# Nanobody substitutions against an ECF sigma-24 subunit

The target was the RNA polymerase sigma-24 subunit, ECF subfamily, from Micromonosporaceae.

Target sequence: MSDRDAAFADYFAARSDAMRGTAYLLCGDWHRAEDLVQSAFVKLYLVWNRVSRHEVLDNYVRQILIRTFLDERRRGWWRRERVGGDNVEPAAPSDSPETRLVLLRALASVAPRQRAVLVLRYWEDLSIEDVAALLDCSPGTVKSQAARGLDTLRGLLATTHSGIEMGK

Starting nanobody, numbered sequentially rather than by an antibody scheme: QVQLVESGGGLVQAGGSLRLSCVVSGSSFSTAILGWYRQAPGKQRELVAAIFSGRFTDYVDSVKGRFTISKDNAKKTVYLQMNSLKPEDTADYFCNLLDTDDGVIDVWGQGTQVTVSS

Here is the predicted structure of the unmutated complex.
Amino acid sequence: MSDRDAAFADYFAARSDAMRGTAYLLCGDWHRAEDLVQSAFVKLYLVWNRVSRHEVLDNYVRQILIRTFLDERRRGWWRRERVGGDNVEPAAPSDSPETRLVLLRALASVAPRQRAVLVLRYWEDLSIEDVAALLDCSPGTVKSQAARGLDTLRGLLATTHSGIEMGK
Amino acid sequence: QVQLVESGGGLVQAGGSLRLSCVVSGSSFSTAILGWYRQAPGKQRELVAAIFSGRFTDYVDSVKGRFTISKDNAKKTVYLQMNSLKPEDTADYFCNLLDTDDGVIDVWGQGTQVTVSS
């Protein structure tokens, strides 16, 4: 195994689980999340020698995940109008299955672009400017999308499970 | 067909500044990793700076704090602002576009010479 391939394998081992978590919050489906992550890391391997800092590497992977997710939702939205199918959600690993399932259901009800903003801002803890760069939009758009997504999420969590308050 | 045209090179005194430009045509500019590389006589081509999404950057240590990479999506142009130039910065500077969206595109420009005199 070359030094390049060993360094890539180390990065993959260090970061793939976190990226899988991000993809899962976007997709709500572990199999889709796994496919998304695998595709993104193949693309990262193609550029591996051109960038050397974890910040660039992580954000390259994030952009691929987000762009692919959003593209699929646009195409899937058009196809869903004709097909009308639902995906079966697999069991997810969880410390608190009821709370996690409620959150995942609520996130799935948030519009895809707003959901991406929420995940990047609050799960990945990225700045407004970083998210704006990843989504190719203005910081003002990020702020408005986050506010709208949070309003939707709060409304869904409040009405669905009044007893599951996370102390946020 | 993706084409890259560099400009802005020349002769400059040590401590001076230059701004390199690379105009990209025939590509989806916004999704690519764009970079500046340099090659001095008898040496291998090395990364100088890379930029992704107009914000995420990478620099070789010897140029940190002196060089700044940036891009303008409307003009499809990537820039390298080179300040506090040293004779060690003398090289041919090459623009590179790497895009893995729907295949692999890996294109180089023809280069622009930077010469820093002491």

Binding was never measured; all structures and outcomes here are computed predictions.

Trial 1. R55N, in CDR2, ranked worse than the starting design, which served as the initial reference. Binder Arg55 had rested against target Glu129, Asp130 and Ala133, forming a salt bridge with Asp130, whereas the shorter, neutral asparagine found no lasting partner. Nearby, binder Phe52 lost its packing with target Asn59 and Gln63, and binder Asp58 came close to the like-charged target Glu55. The contacts did not single out which change mattered.

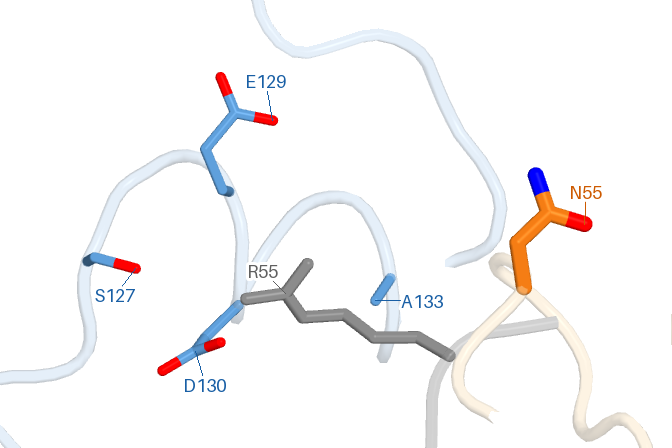
R55N, with the old side chain in gray, the new one in orange, and target Ser127, Glu129, Asp130 and Ala133 in blue. Only one of the repeated predictions is pictured each time, with dashes for its possible hydrogen bonds; only those that persist from model to model count as bonds in the text.

Trial 2. With I33D in CDR1, predicted affinity decreased sharply. Binder Ile33 had made hydrophobic contact with target Val51 and Tyr60, and the aspartate variant could not be placed reliably on the target. A likely cause was the cost of stripping water from a carboxylate to bury it against a largely nonpolar surface.

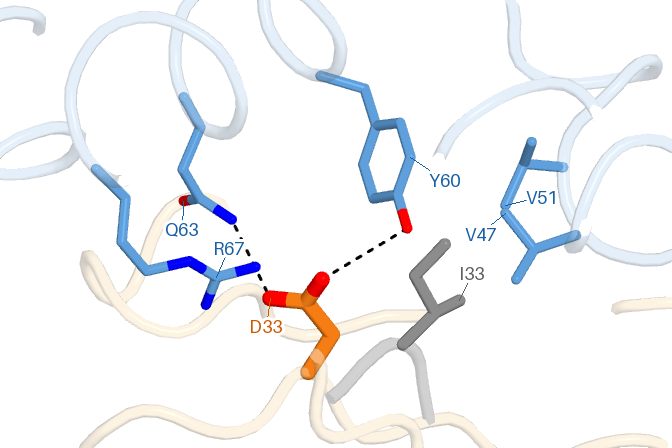
The binder's I33D site with target Val47, Val51, Tyr60, Gln63 and Arg67.

Trial 3. R55S was predicted to be harmless, though no improvement, and the reference stood. Serine gave up the salt bridge and only grazed target Asp130 and Ala133. Hydrogen bonds appeared elsewhere, including binder Ser30 to target Asp136 and binder Tyr37 to target Arg50, and may have compensated. Binder Phe52 lost the same packing as in trial 1, so neither that loss nor the missing salt bridge was enough to explain the asparagine result.

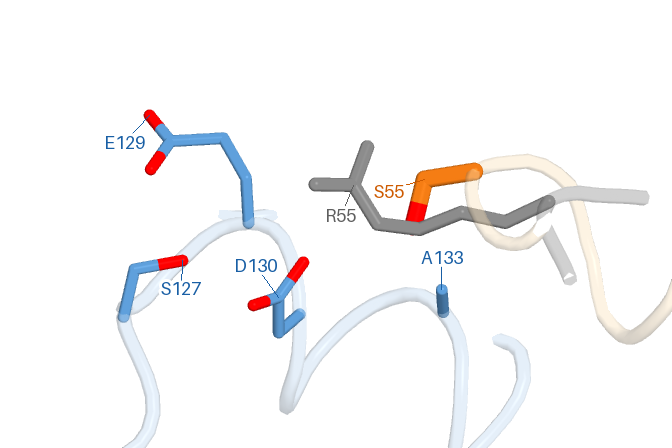
R55S beside target Ser127, Glu129, Asp130 and Ala133.

Trial 4. The CDR2 substitution S53N left predicted affinity about the same. Like serine, asparagine hydrogen-bonded to target Gln63 and lay against target Ala133, and its amide added a bond to the Ala133 backbone. Meanwhile binder Thr31 and Thr100 lost contact with target Arg67 and Lys43, respectively. The extra bond brought no net benefit, perhaps because it merely replaced bonds to water.

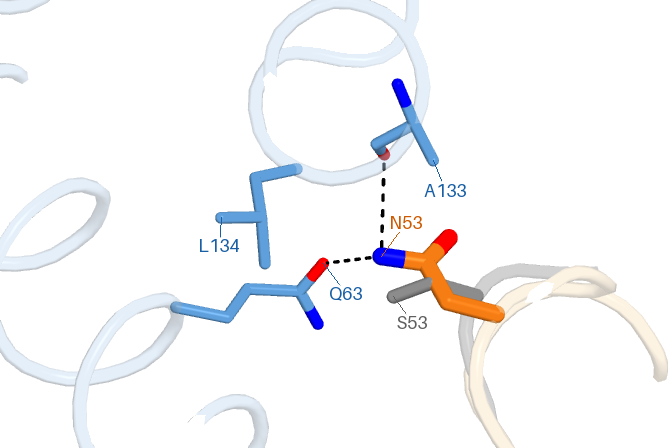
S53N and target Gln63, Ala133 and Leu134.

Trial 5. D106W, in CDR3, was predicted to be very harmful. Binder Asp106 had formed a salt bridge with target Arg50, and with tryptophan there was no dependable model of the complex. Tryptophan can stack against arginine, but it cannot supply an opposite charge. The lost pairing, the added bulk or both could have been responsible.

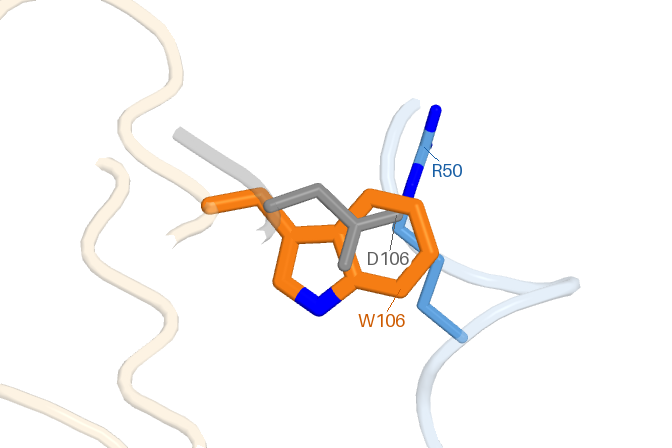
D106W next to target Arg50.

Trial 6. Predicted affinity decreased with F56N in CDR2. The ring of binder Phe56 had spanned two stretches of the target, touching Asn59 in one and Asp130, Ala133 and Leu134 in the other. With asparagine, the binder's position became uncertain. A small polar amide presumably could not replace that broad packing surface.

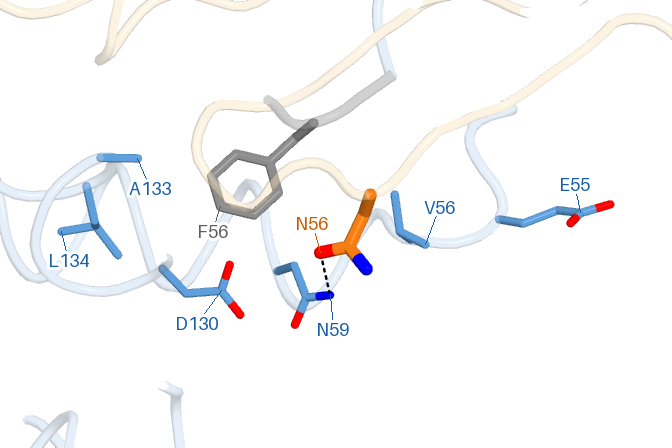
F56N among target Glu55, Val56, Asn59, Asp130, Ala133 and Leu134.

Trial 7. T100Y, in CDR3, ranked about level with the reference. Binder Thr100 had touched target Lys43 and Leu46 and hydrogen-bonded to target Tyr60. Tyrosine kept the Lys43 contact and exchanged the others for packing against target Tyr60 and Ile64. The site evidently had room for a ring, whose contacts seemed roughly to balance those lost.

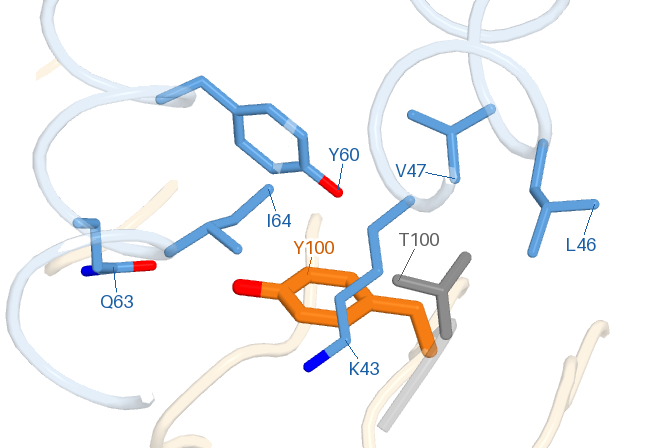
T100Y with target Lys43, Leu46, Val47, Tyr60, Gln63 and Ile64.

Trial 8. R55A made no appreciable difference to predicted affinity. Of arginine's contacts, alanine retained only a faint touch on target Ala133. Binder Tyr37 again bonded to target Arg50, and binder Leu47 and Phe52 met target His54. With both alanine and serine tolerated, the arginine appeared dispensable, and the penalty for asparagine remained unexplained.

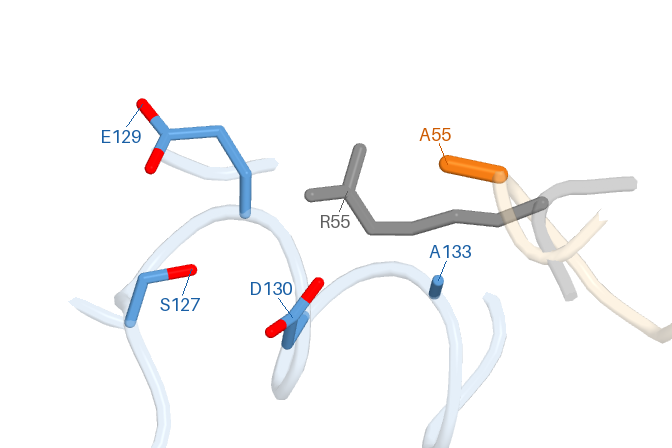
R55A near target Ser127, Glu129, Asp130 and Ala133.

Trial 9. N96D, in CDR3, was predicted to be neither helpful nor harmful. Binder Asn96 had only brushed target Arg50, while aspartate formed a salt bridge with it. That arginine already had a partner in binder Asp106, which may have limited the value of another acid. Binder Asp58 also approached target Glu55 again, a possible offsetting repulsion. The starting design was still the reference.

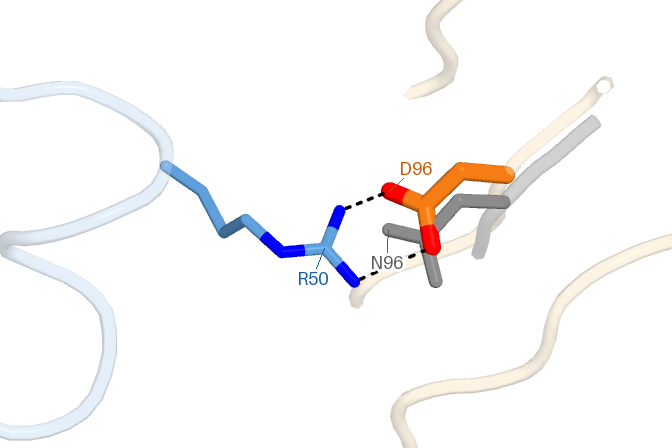
N96D alongside target Arg50.

Trial 10. D58Q, in CDR2, ranked better, and this design became the reference. Binder Asp58 had hydrogen-bonded to the side chain and backbone of target Ser52 and leaned on target Arg53. In this model glutamine kept only the Arg53 contact, so the direct contacts did not explain the gain. Removing a negative charge that had strayed near target Glu55 in some earlier variants was one possible reason.

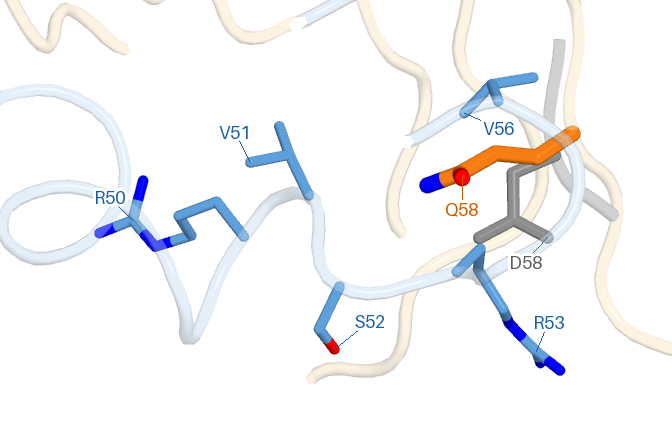
D58Q with target Arg50, Val51, Ser52, Arg53 and Val56.

Trial 11. Adding G54R in CDR2 increased predicted affinity, and it was carried forward with D58Q. Binder Gly54 had made no consistent contact with the target. Arginine formed a salt bridge with target Asp136 and hydrogen bonds to the backbone of target Ala132 and Cys137. Its reach and positive, hydrogen-donating tip probably suited this spot, where a helix gives way to a loop and backbone carbonyls tend to be available.

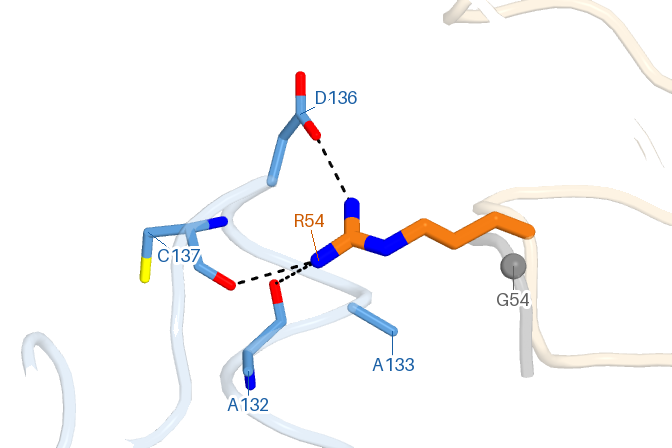
G54R and target Ala132, Ala133, Asp136 and Cys137.

Trial 12. F52L, also in CDR2, was predicted to be helpful and joined the reference. Binder Phe52 had contacted target Val56, Asn59, Tyr60 and Gln63, while leucine touched just Asn59 and Tyr60. Elsewhere, the backbone of binder Thr31 bonded to target Gln63, binder Tyr37 bonded to target Arg50, and binder Phe56 reached target Glu55. Binder Lys64 also no longer sat near the like-charged target Arg53. The smaller hydrophobic side chain may have let the surrounding surfaces fit together better.

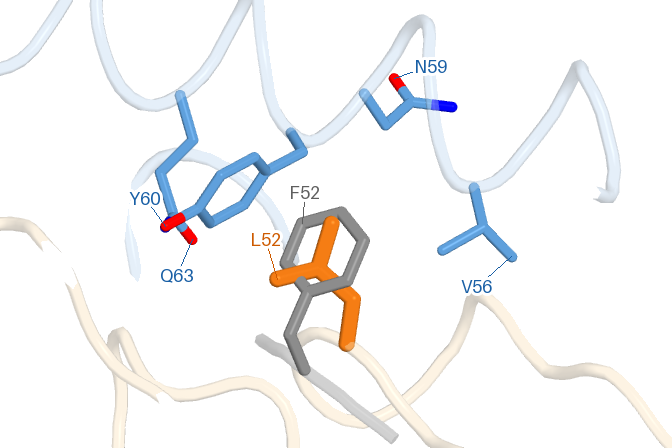
F52L beside target Val56, Asn59, Tyr60 and Gln63.

Trial 13. F56L ranked far worse than the updated reference. Binder Phe56 had been lying against target Glu55, Val56, Asn59, Asp130 and Leu134, and the leucine variant yielded no trustworthy arrangement of the two proteins. Together with F56N, this suggested that the site needed the size or flat shape of the ring, and that hydrophobicity alone was insufficient.

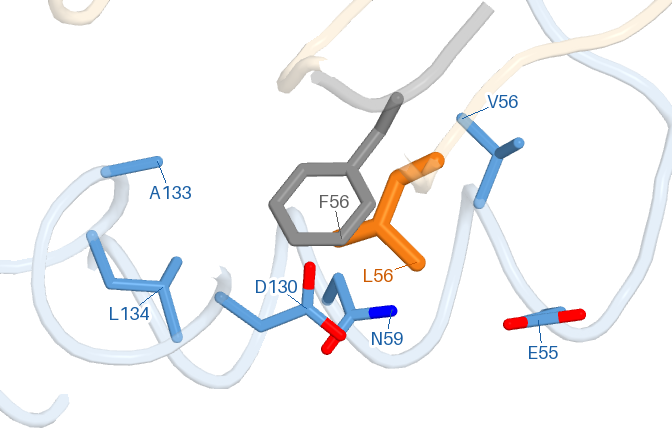
F56L among target Glu55, Val56, Asn59, Asp130, Ala133 and Leu134.

Trial 14. The CDR3 substitution L98I decreased predicted affinity and was not kept. Both isomers contacted target Val47 and Arg50, but other interactions disappeared: the hydrogen bond from binder Tyr37 to target Arg50, the salt bridge from binder Arg54 to target Asp136, and the packing of binder Phe56 against target Leu134. Isoleucine branches closer to the backbone and may have shifted how the whole binder sat.

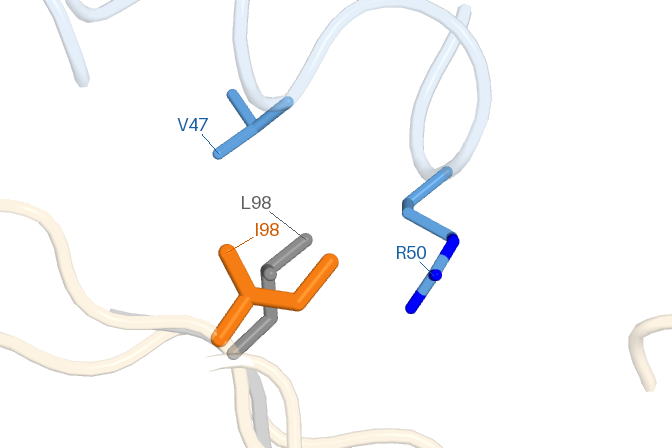
L98I with target Val47 and Arg50.

Trial 15. With S53A in CDR2, the design ranked better and replaced the reference. Binder Ser53 had by then been hydrogen-bonding to the backbone of target Ala133; alanine lost that bond but stayed against the residue. In CDR3, binder Asp99 gained a bond to target Tyr60, and binder Thr100 bonded to the backbone of target Lys43 and met target Val47, while binder Val104 left target Leu46. As with S53N, hydrogen bonding at this position seemed to count for little, and the gain may have come from those distant adjustments.

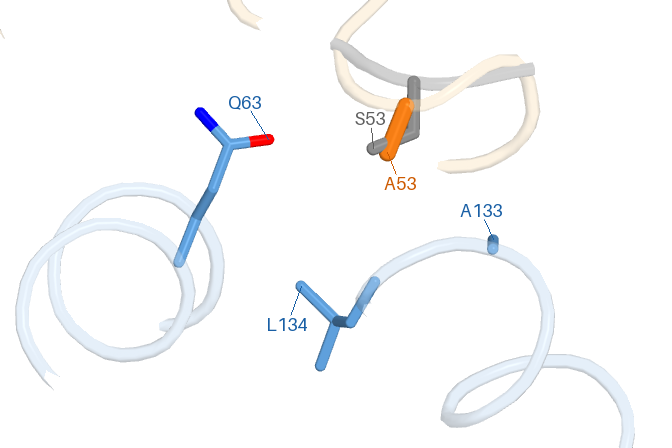
S53A near target Gln63, Ala133 and Leu134.

The best design combined F52L, S53A, G54R and D58Q, all in CDR2. It ranked far better than the starting nanobody, and its interface was predicted with confidence.

Final sequence: QVQLVESGGGLVQAGGSLRLSCVVSGSSFSTAILGWYRQAPGKQRELVAAILARRFTQYVDSVKGRFTISKDNAKKTVYLQMNSLKPEDTADYFCNLLDTDDGVIDVWGQGTQVTVSS

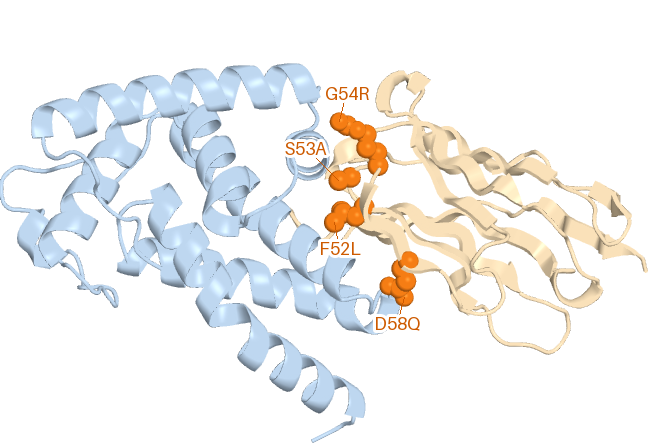
The whole final complex, with the target in pale blue, the binder in pale orange and the side chains that differ from the start as orange spheres.

The predictions favored a closely fitted hydrophobic core: binder Ile33 against target Val47, Val51 and Tyr60, binder Leu98 against target Val47 and Arg50, and the ring of binder Phe56 between target Asn59 and Leu134. Shape preferences were local, since leucine outranked phenylalanine at binder position 52 but fell far behind it at 56. At binder position 53, facing target Ala133, a small nonpolar side chain did best.

Around that core, they favored complementary charges, with binder Arg54 at target Asp136 and binder Asp106 at target Arg50. Neutral glutamine was preferred to aspartate at binder position 58, and in the final model it hydrogen-bonded to target Ser52 and the backbone of target Arg53. Binder positions 55, 96 and 100 allowed some variation, at least in the starting design.

The binder changes to avoid, on these predictions, were an acid at 33, asparagine at 55, loss of the ring at 56, isoleucine at 98 and tryptophan in place of the acid at 106.